Engineer: How can a small, highly charged minibinder grip a surface that mixes oily side chains with charged ones? The target is the transcriptional repressor NrdR from Actinomycetota.

Target sequence: MYCPFCHNEQSRVIDSRVIDSGTSIRRRRECAACKGRFTTIEKAVLSVVKRNGLAEPFSRDKLIRGVKRACQGRDVSDDALKKLAQEVEETVRSHGSSQVNANDIGLAILEPLRDLDEVAYLRFASVYKSFESADDFESEIRLMRRRDRDSF

Starting binder: QSVDEKLRIRLNIIRRLRKAGDPEDIEIIKELIEEIKDLARENGYSEDSIDVLEYKAEEIDDIDDKI

Predicted structure:
């Protein structure tokens, strides 16, 4: 690993800690040449495959921005969105693949979003589920309200 | 024509106009969205359903770029 200060290729790990609920490793390193100390974060690569077949790295920040758009005008905090994004990443990584298509990420957002805000859920679901008409939306709203009454 | 067909036709036109990306079509898209809302209201759809239809019309064909 290249030192960010002198570009020497060799460094040693002086401390390691598991972070992000076990999904990342933070390491403190010391350059073999200049003795500069720096921190690295390691995580398993997860790629998102777009409709055009190209892949990009999974990004919690991008996911948060996408979900925040469905929450426009709703009382949903940034902390709630950060927690949702963490839950979605954990769910997607648990499937055991290094690649996921963008649509499967969208589907993984639906359950946590429903628990957070029903209007934001219905907005987001209209894009990722096969809702063909407004009657389908009305049916989903009625199902959500029945479930809320029956939850004890 | 059923109300569902009238809504679907307008959503498809919006999808094509957004894909073409012509800035002169922005006002046409806004008018189509208002027509979708008016059609839904005239046919007894709830305000929550109209809100979801509006969101869908605004977000159609942007899915991969947002996540």

Analyst: It has to repay the cost of stripping water from both surfaces. All structures and binding effects here are computed predictions rather than measurements. The starting binder, our current lead, has no reliably modelled position on the target.

Engineer: What about valine in place of Asp51, glutamine in place of Tyr55 and serine in place of Lys66?

Analyst: Predicted affinity falls, so the lead stays. The mutations lie in helix 3 and the tail loop after it. Neither design docks convincingly, so contacts cannot explain the difference.

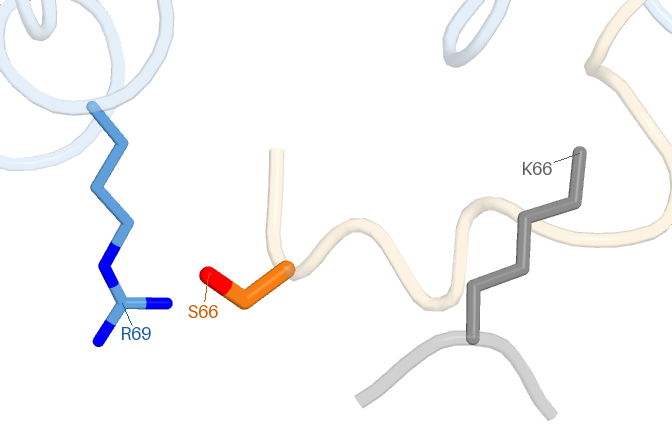
Serine in place of Lys66 near target Arg69, old binder overlaid on the new pose, with the old side chain gray, the new orange and target residues blue. These views use one predicted model apiece and draw its polar contacts as dashes; some don't hold up in repeat predictions, and the text doesn't count them.

Engineer: And valine in place of Ser49?

Analyst: Predicted affinity rises sharply, making this the current lead. A defined pose appears, with Val49 on helix 3 resting against target Phe137 and Glu138. A nonpolar side chain probably suits that aromatic ring better than a hydroxyl does.

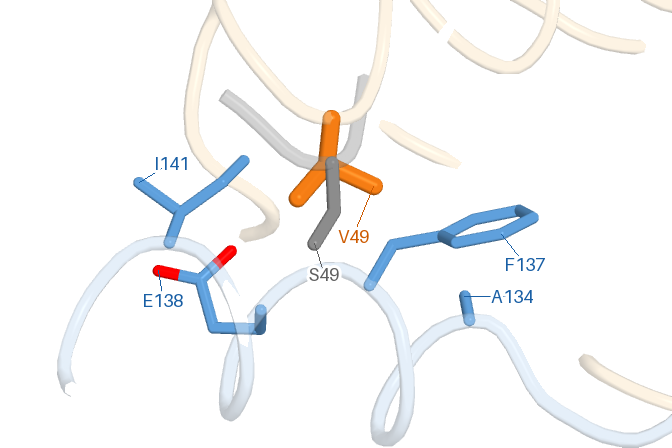
Valine in place of Ser49, with target Ala134, Phe137, Glu138 and Ile141.

Engineer: Alanine in place of Leu11, glutamate in place of Tyr45 and phenylalanine in place of Asp48?

Analyst: Predicted affinity falls steeply, and docking becomes uncertain. In the lead, Leu11 on helix 1 touches target Phe131, loop residue Tyr45 hydrogen-bonds to target Asp135, and Asp48 pairs with target Arg145. Glutamate might repel that aspartate, but no mutation is isolated.

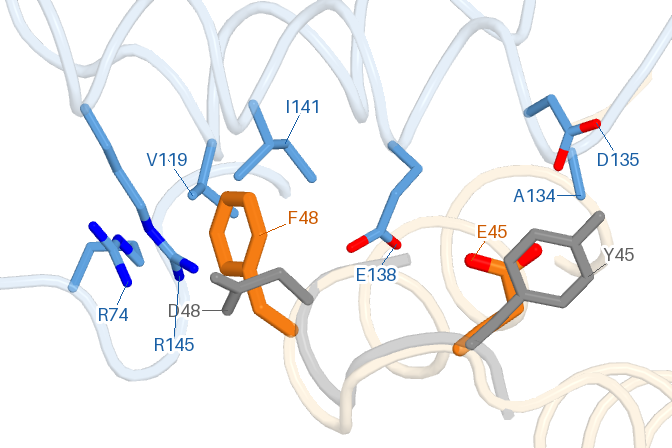
Glutamate in place of Tyr45 and phenylalanine in place of Asp48, overlaid on the earlier pose near target Asp135 and Arg145.

Engineer: How about leucine in place of Arg8, threonine in place of Val49 and leucine in place of Ile67?

Analyst: Predicted affinity falls. Leu8 reaches target Phe137 but lacks arginine's hydrogen bonds to the target backbone at Phe131 and Glu132. The more polar Thr49 leaves target Phe137 and Glu138. Such losses may outweigh Leu67's added contact with target Phe124.

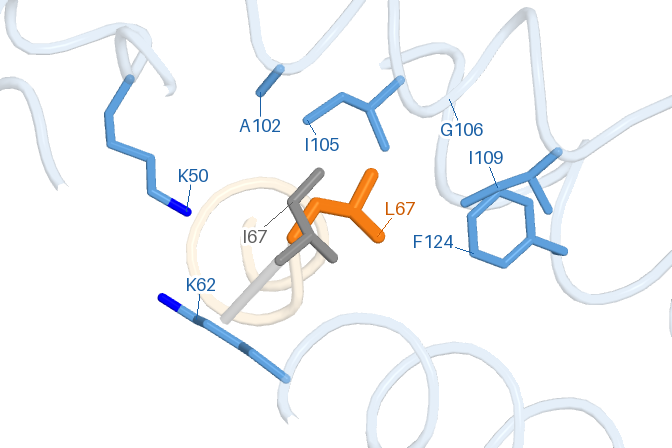
Leucine in place of Ile67, with target Ile105, Ile109 and Phe124.

Engineer: Serine in place of Asp51, isoleucine in place of Val52 and glutamate in place of Asp65?

Analyst: A large rise in predicted affinity makes this candidate the current lead. Ser51 replaces a salt bridge to target Arg123 with a hydrogen bond. The larger Ile52 keeps target Leu122, Arg123 and Phe137 and adds Ile141, while Glu65 now leans on target Lys50. Binder Tyr55 also gains target Arg69 and Phe124. Fuller packing is a plausible cause, though the credit belongs to the set.

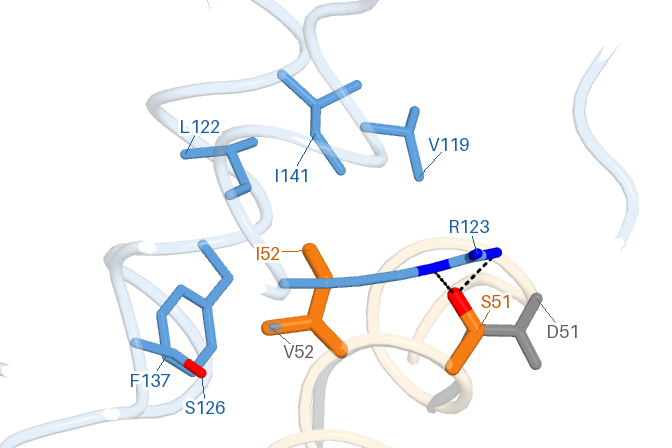
Isoleucine in place of Val52 and serine in place of Asp51, with target Leu122, Arg123, Phe137 and Ile141.

Engineer: What does proline in place of Ile63 do?

Analyst: Predicted affinity falls sharply. In the tail, Ile63 nestles against target Phe124, Val127 and Tyr128. Proline gains a backbone hydrogen bond to that tyrosine but loses the phenylalanine. Its short, rigid ring probably fits this hydrophobic patch poorly.

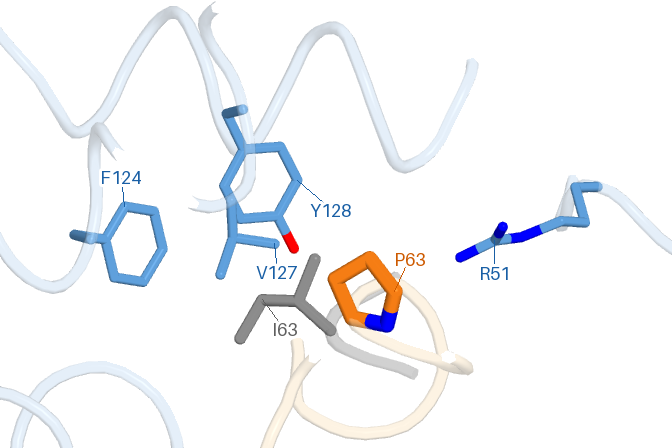
Proline in place of Ile63, with target Phe124, Val127 and Tyr128.

Engineer: Tyrosine in place of Asp61, leucine in place of Ile63 and arginine in place of Glu65?

Analyst: There is a large fall in predicted affinity. None of the new residues holds a stable contact, so the tail loses its salt bridge to target Arg51, the packing of Ile63 and the contacts of Glu65. Removing acids and adding arginine likely suits this basic region badly.

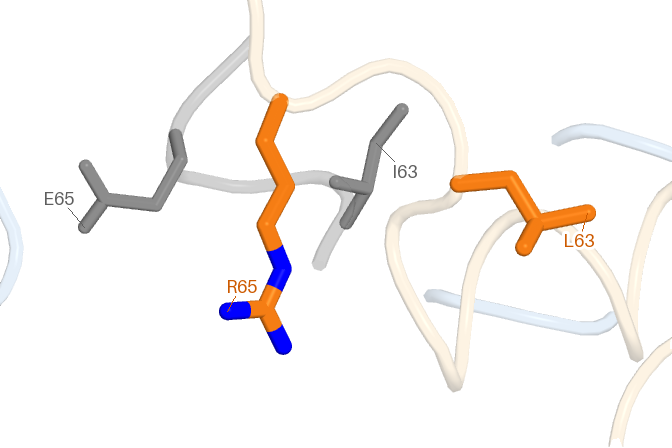
Leucine in place of Ile63 and arginine in place of Glu65, old binder overlaid on the new pose, with no target residue near enough to draw.

Engineer: Consider tyrosine in place of Arg8, proline in place of Ser46 and lysine in place of Ile63.

Analyst: Predicted affinity falls heavily, and the binder shifts. Tyr8 spreads over target Phe131 and Phe137 but loses arginine's backbone bonds. Pro46 gives up the hydrogen bond to target Glu138, and Lys63 loses target Phe124. Binder Asp4 also ends up near target Glu138, where repulsion may contribute.

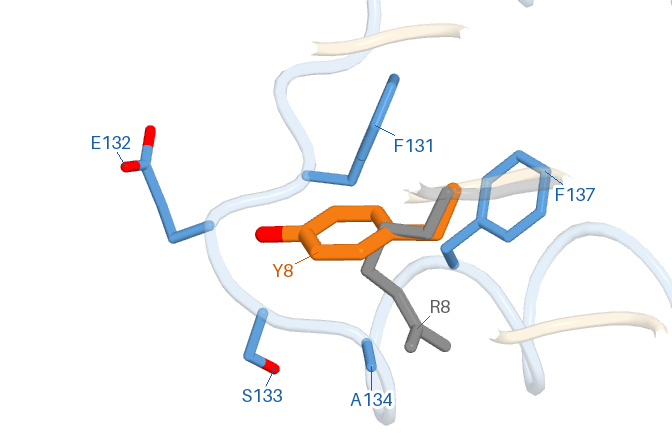
Tyrosine in place of Arg8, old binder overlaid on the new pose, with target Phe131, Glu132 and Phe137.

Engineer: Methionine in place of Arg8, glycine in place of Tyr55 and tyrosine in place of Asp61?

Analyst: Predicted affinity falls greatly, leaving no trustworthy pose. Glycine removes a ring that lies against target Arg69, Ala70, Arg123, Phe124 and Val127, and may loosen helix 3. The other mutations remove charged side chains that bond to the target, so the cause may be shared.

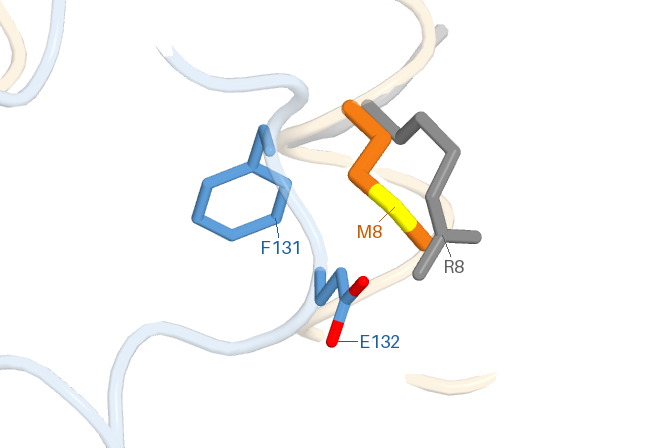
Methionine in place of Arg8, overlaid on the earlier pose near target Phe131 and Glu132.

Engineer: What about isoleucine in place of Asp48, phenylalanine in place of Tyr55 and tyrosine in place of Glu59?

Analyst: Predicted affinity rises, and this becomes the current lead. Ile48 gives up the salt bridge to target Arg145 but touches target Val119 as well as Ile141. Phe55 keeps all of tyrosine's partners, suggesting the hydroxyl is dispensable. Tyr59 exchanges a salt bridge with target Arg69 for a hydrogen bond and packing. Added nonpolar surface along helix 3 may repay the lost charge pairs, though the individual effects are unresolved.

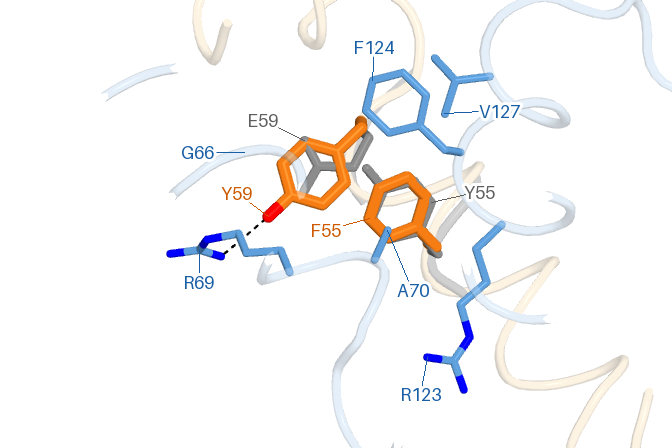
Phenylalanine in place of Tyr55 and tyrosine in place of Glu59, with target Arg69, Phe124 and Val127.

Engineer: Isoleucine in place of Asp62, proline in place of Ile63 and valine in place of Ile67?

Analyst: Predicted affinity falls far below the lead's. Ile62 only grazes target Arg51, where aspartate had no lasting partner. Pro63 and Val67 both lose target Phe124, and Val67 also trades target Ile109 for Ala102. The smaller side chains seem to underfill this patch.

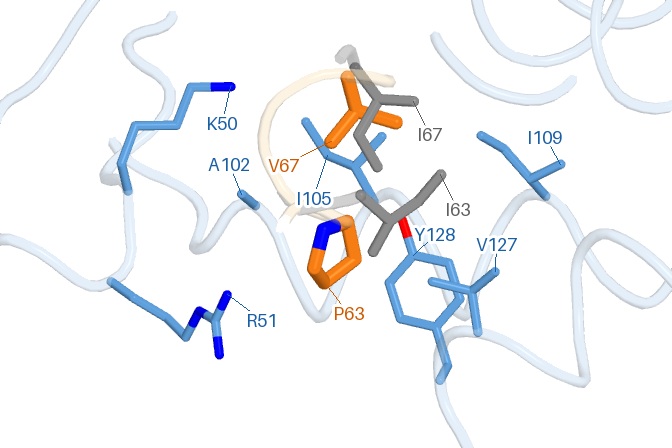
Valine in place of Ile67 and proline in place of Ile63, with target Ile105, Ile109 and Tyr128.

Engineer: And proline in place of Ile63 alone, on this lead?

Analyst: Predicted affinity again falls sharply. Proline touches target Arg51 and bonds through its backbone to target Tyr128, but isoleucine's hydrophobic packing disappears. Binder Phe55 loses target Phe124 too. A new hydrogen bond apparently cannot compensate.

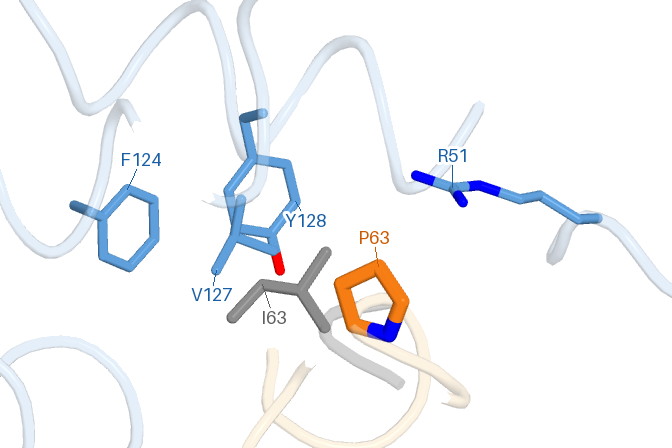
Proline in place of Ile63, with target Arg51, Phe124, Val127 and Tyr128.

Engineer: Arginine in place of Lys56, leucine in place of Lys66 and valine in place of Ile67?

Analyst: The fall in predicted affinity is large. Leu66 gains target Phe124 and Val127, where lysine scarcely met the surface, but Val67 loses target Ile109. Arg56, Leu7 and Arg8 of the binder all stop packing against target Phe131. Uncovering that ring may cost more than the tail gains.

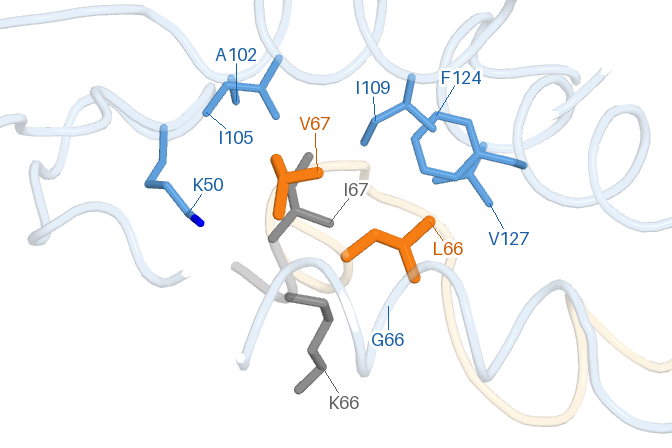
Valine in place of Ile67 and leucine in place of Lys66, with target Ile109, Phe124 and Val127.

Engineer: How about glutamate in place of Val49, methionine in place of Phe55 and glutamate in place of Ile63?

Analyst: Predicted affinity falls steeply, with no dependable docking. In the lead's pose, both acids would face hydrophobic patches, and Glu49 would also neighbor target Glu138. Burying those charges is probably costly, and methionine lacks the flat face of Phe55.

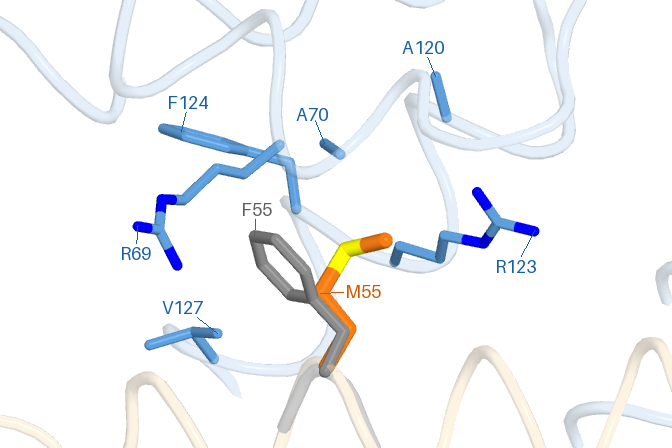
Methionine in place of Phe55, overlaid on the earlier pose near target Arg69, Arg123 and Phe124.

Engineer: Tryptophan in place of Leu53, serine in place of Lys56 and glutamate in place of Lys66?

Analyst: Predicted affinity falls a long way, and the placement becomes unclear. Leu53 fits against target Phe131 and Phe137, where tryptophan may be too bulky. Serine is probably too short for Lys56's bonds to the target backbone at Ser126 and Lys129. Lys66's marginal contacts explain little.

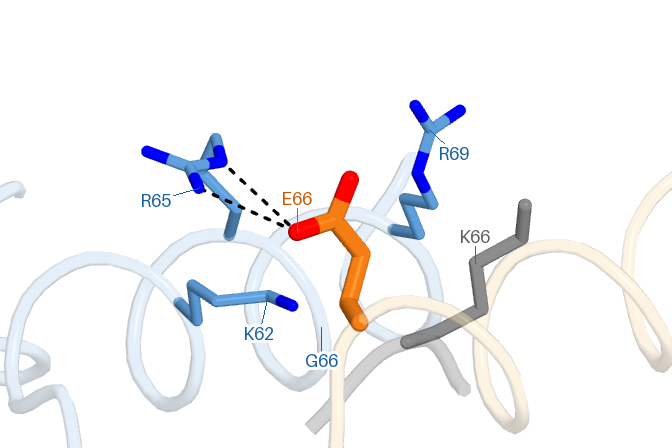
Glutamate in place of Lys66, with target Lys62, Arg65, Gly66 and Arg69.

Engineer: Alanine in place of Leu7, leucine in place of Arg8 and alanine in place of Phe55?

Analyst: This candidate's predicted affinity falls sharply, without a settled pose. Leu7 and Arg8 both cover target Phe131 in the lead, and Phe55 spans the patch around target Phe124. The alanines likely leave gaps, while leucine's side chain cannot hydrogen-bond.

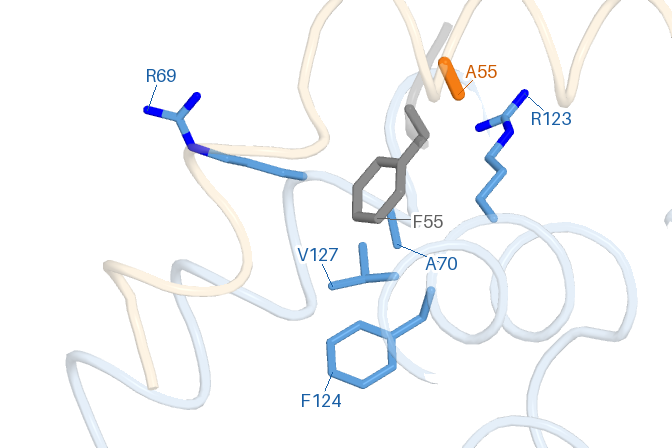
Alanine in place of Phe55, with target Arg69, Ala70, Arg123, Phe124 and Val127.

Engineer: What about asparagine in place of Lys56, isoleucine in place of Tyr59 and glutamine in place of Ile67?

Analyst: Predicted affinity falls greatly, and no clear pose emerges. Asparagine shortens Lys56's reach, isoleucine cannot hydrogen-bond to target Arg69, and glutamine would bring a polar amide to target Ile105, Ile109 and Phe124. Any of these could contribute.

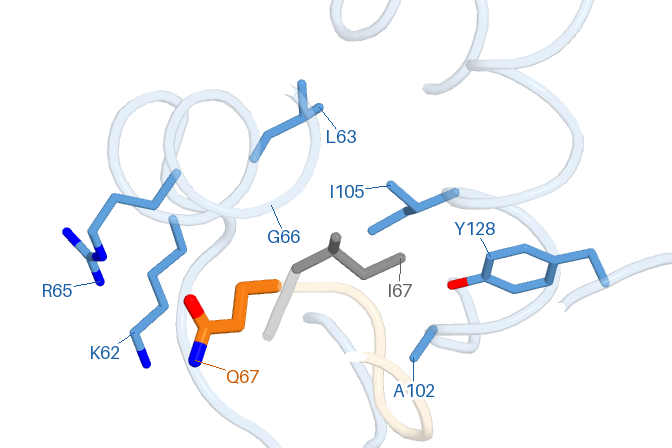
Glutamine in place of Ile67, with target Leu63, Ala102, Ile105 and Tyr128.

Engineer: Which design comes out best overall?

Analyst: The one carrying Ile48, Val49, Ser51, Ile52, Phe55, Tyr59 and Glu65. Its predicted affinity is far above the starting binder's, and its interface is modelled with confidence.

Final binder: QSVDEKLRIRLNIIRRLRKAGDPEDIEIIKELIEEIKDLARENGYSEIVISILEFKAEYIDDIDEKI

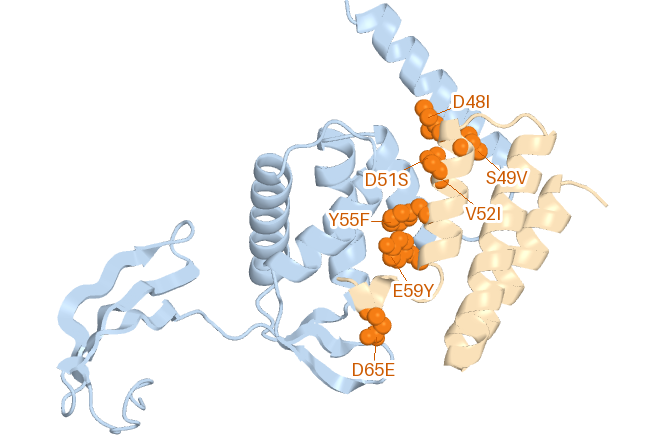
The final complex, target pale blue and binder pale orange, with side chains that differ from the start as orange spheres.

Engineer: So what does this target want from a binder?

Analyst: The predictions favor a hydrophobic face on helix 3: branched side chains at binder positions 48, 49, 52 and 53 around target Phe137 and Ile141, and an aromatic ring at 55. In the tail, they favor isoleucines at 63 and 67 against target Phe124. Val49 and Ile63 have the clearest support, since single mutations isolate them.

Around that core, they favor keeping binder Leu7 and Leu11 over target Phe131, long hydrogen-bond donors at 8 and 56 that reach the target backbone, tyrosines at 45 and 59, and an acid at 61 for target Arg51. They disfavor proline at 63 and, on the less direct evidence of grouped mutations, shrinking the core side chains or putting charged or polar groups against the hydrophobic patches.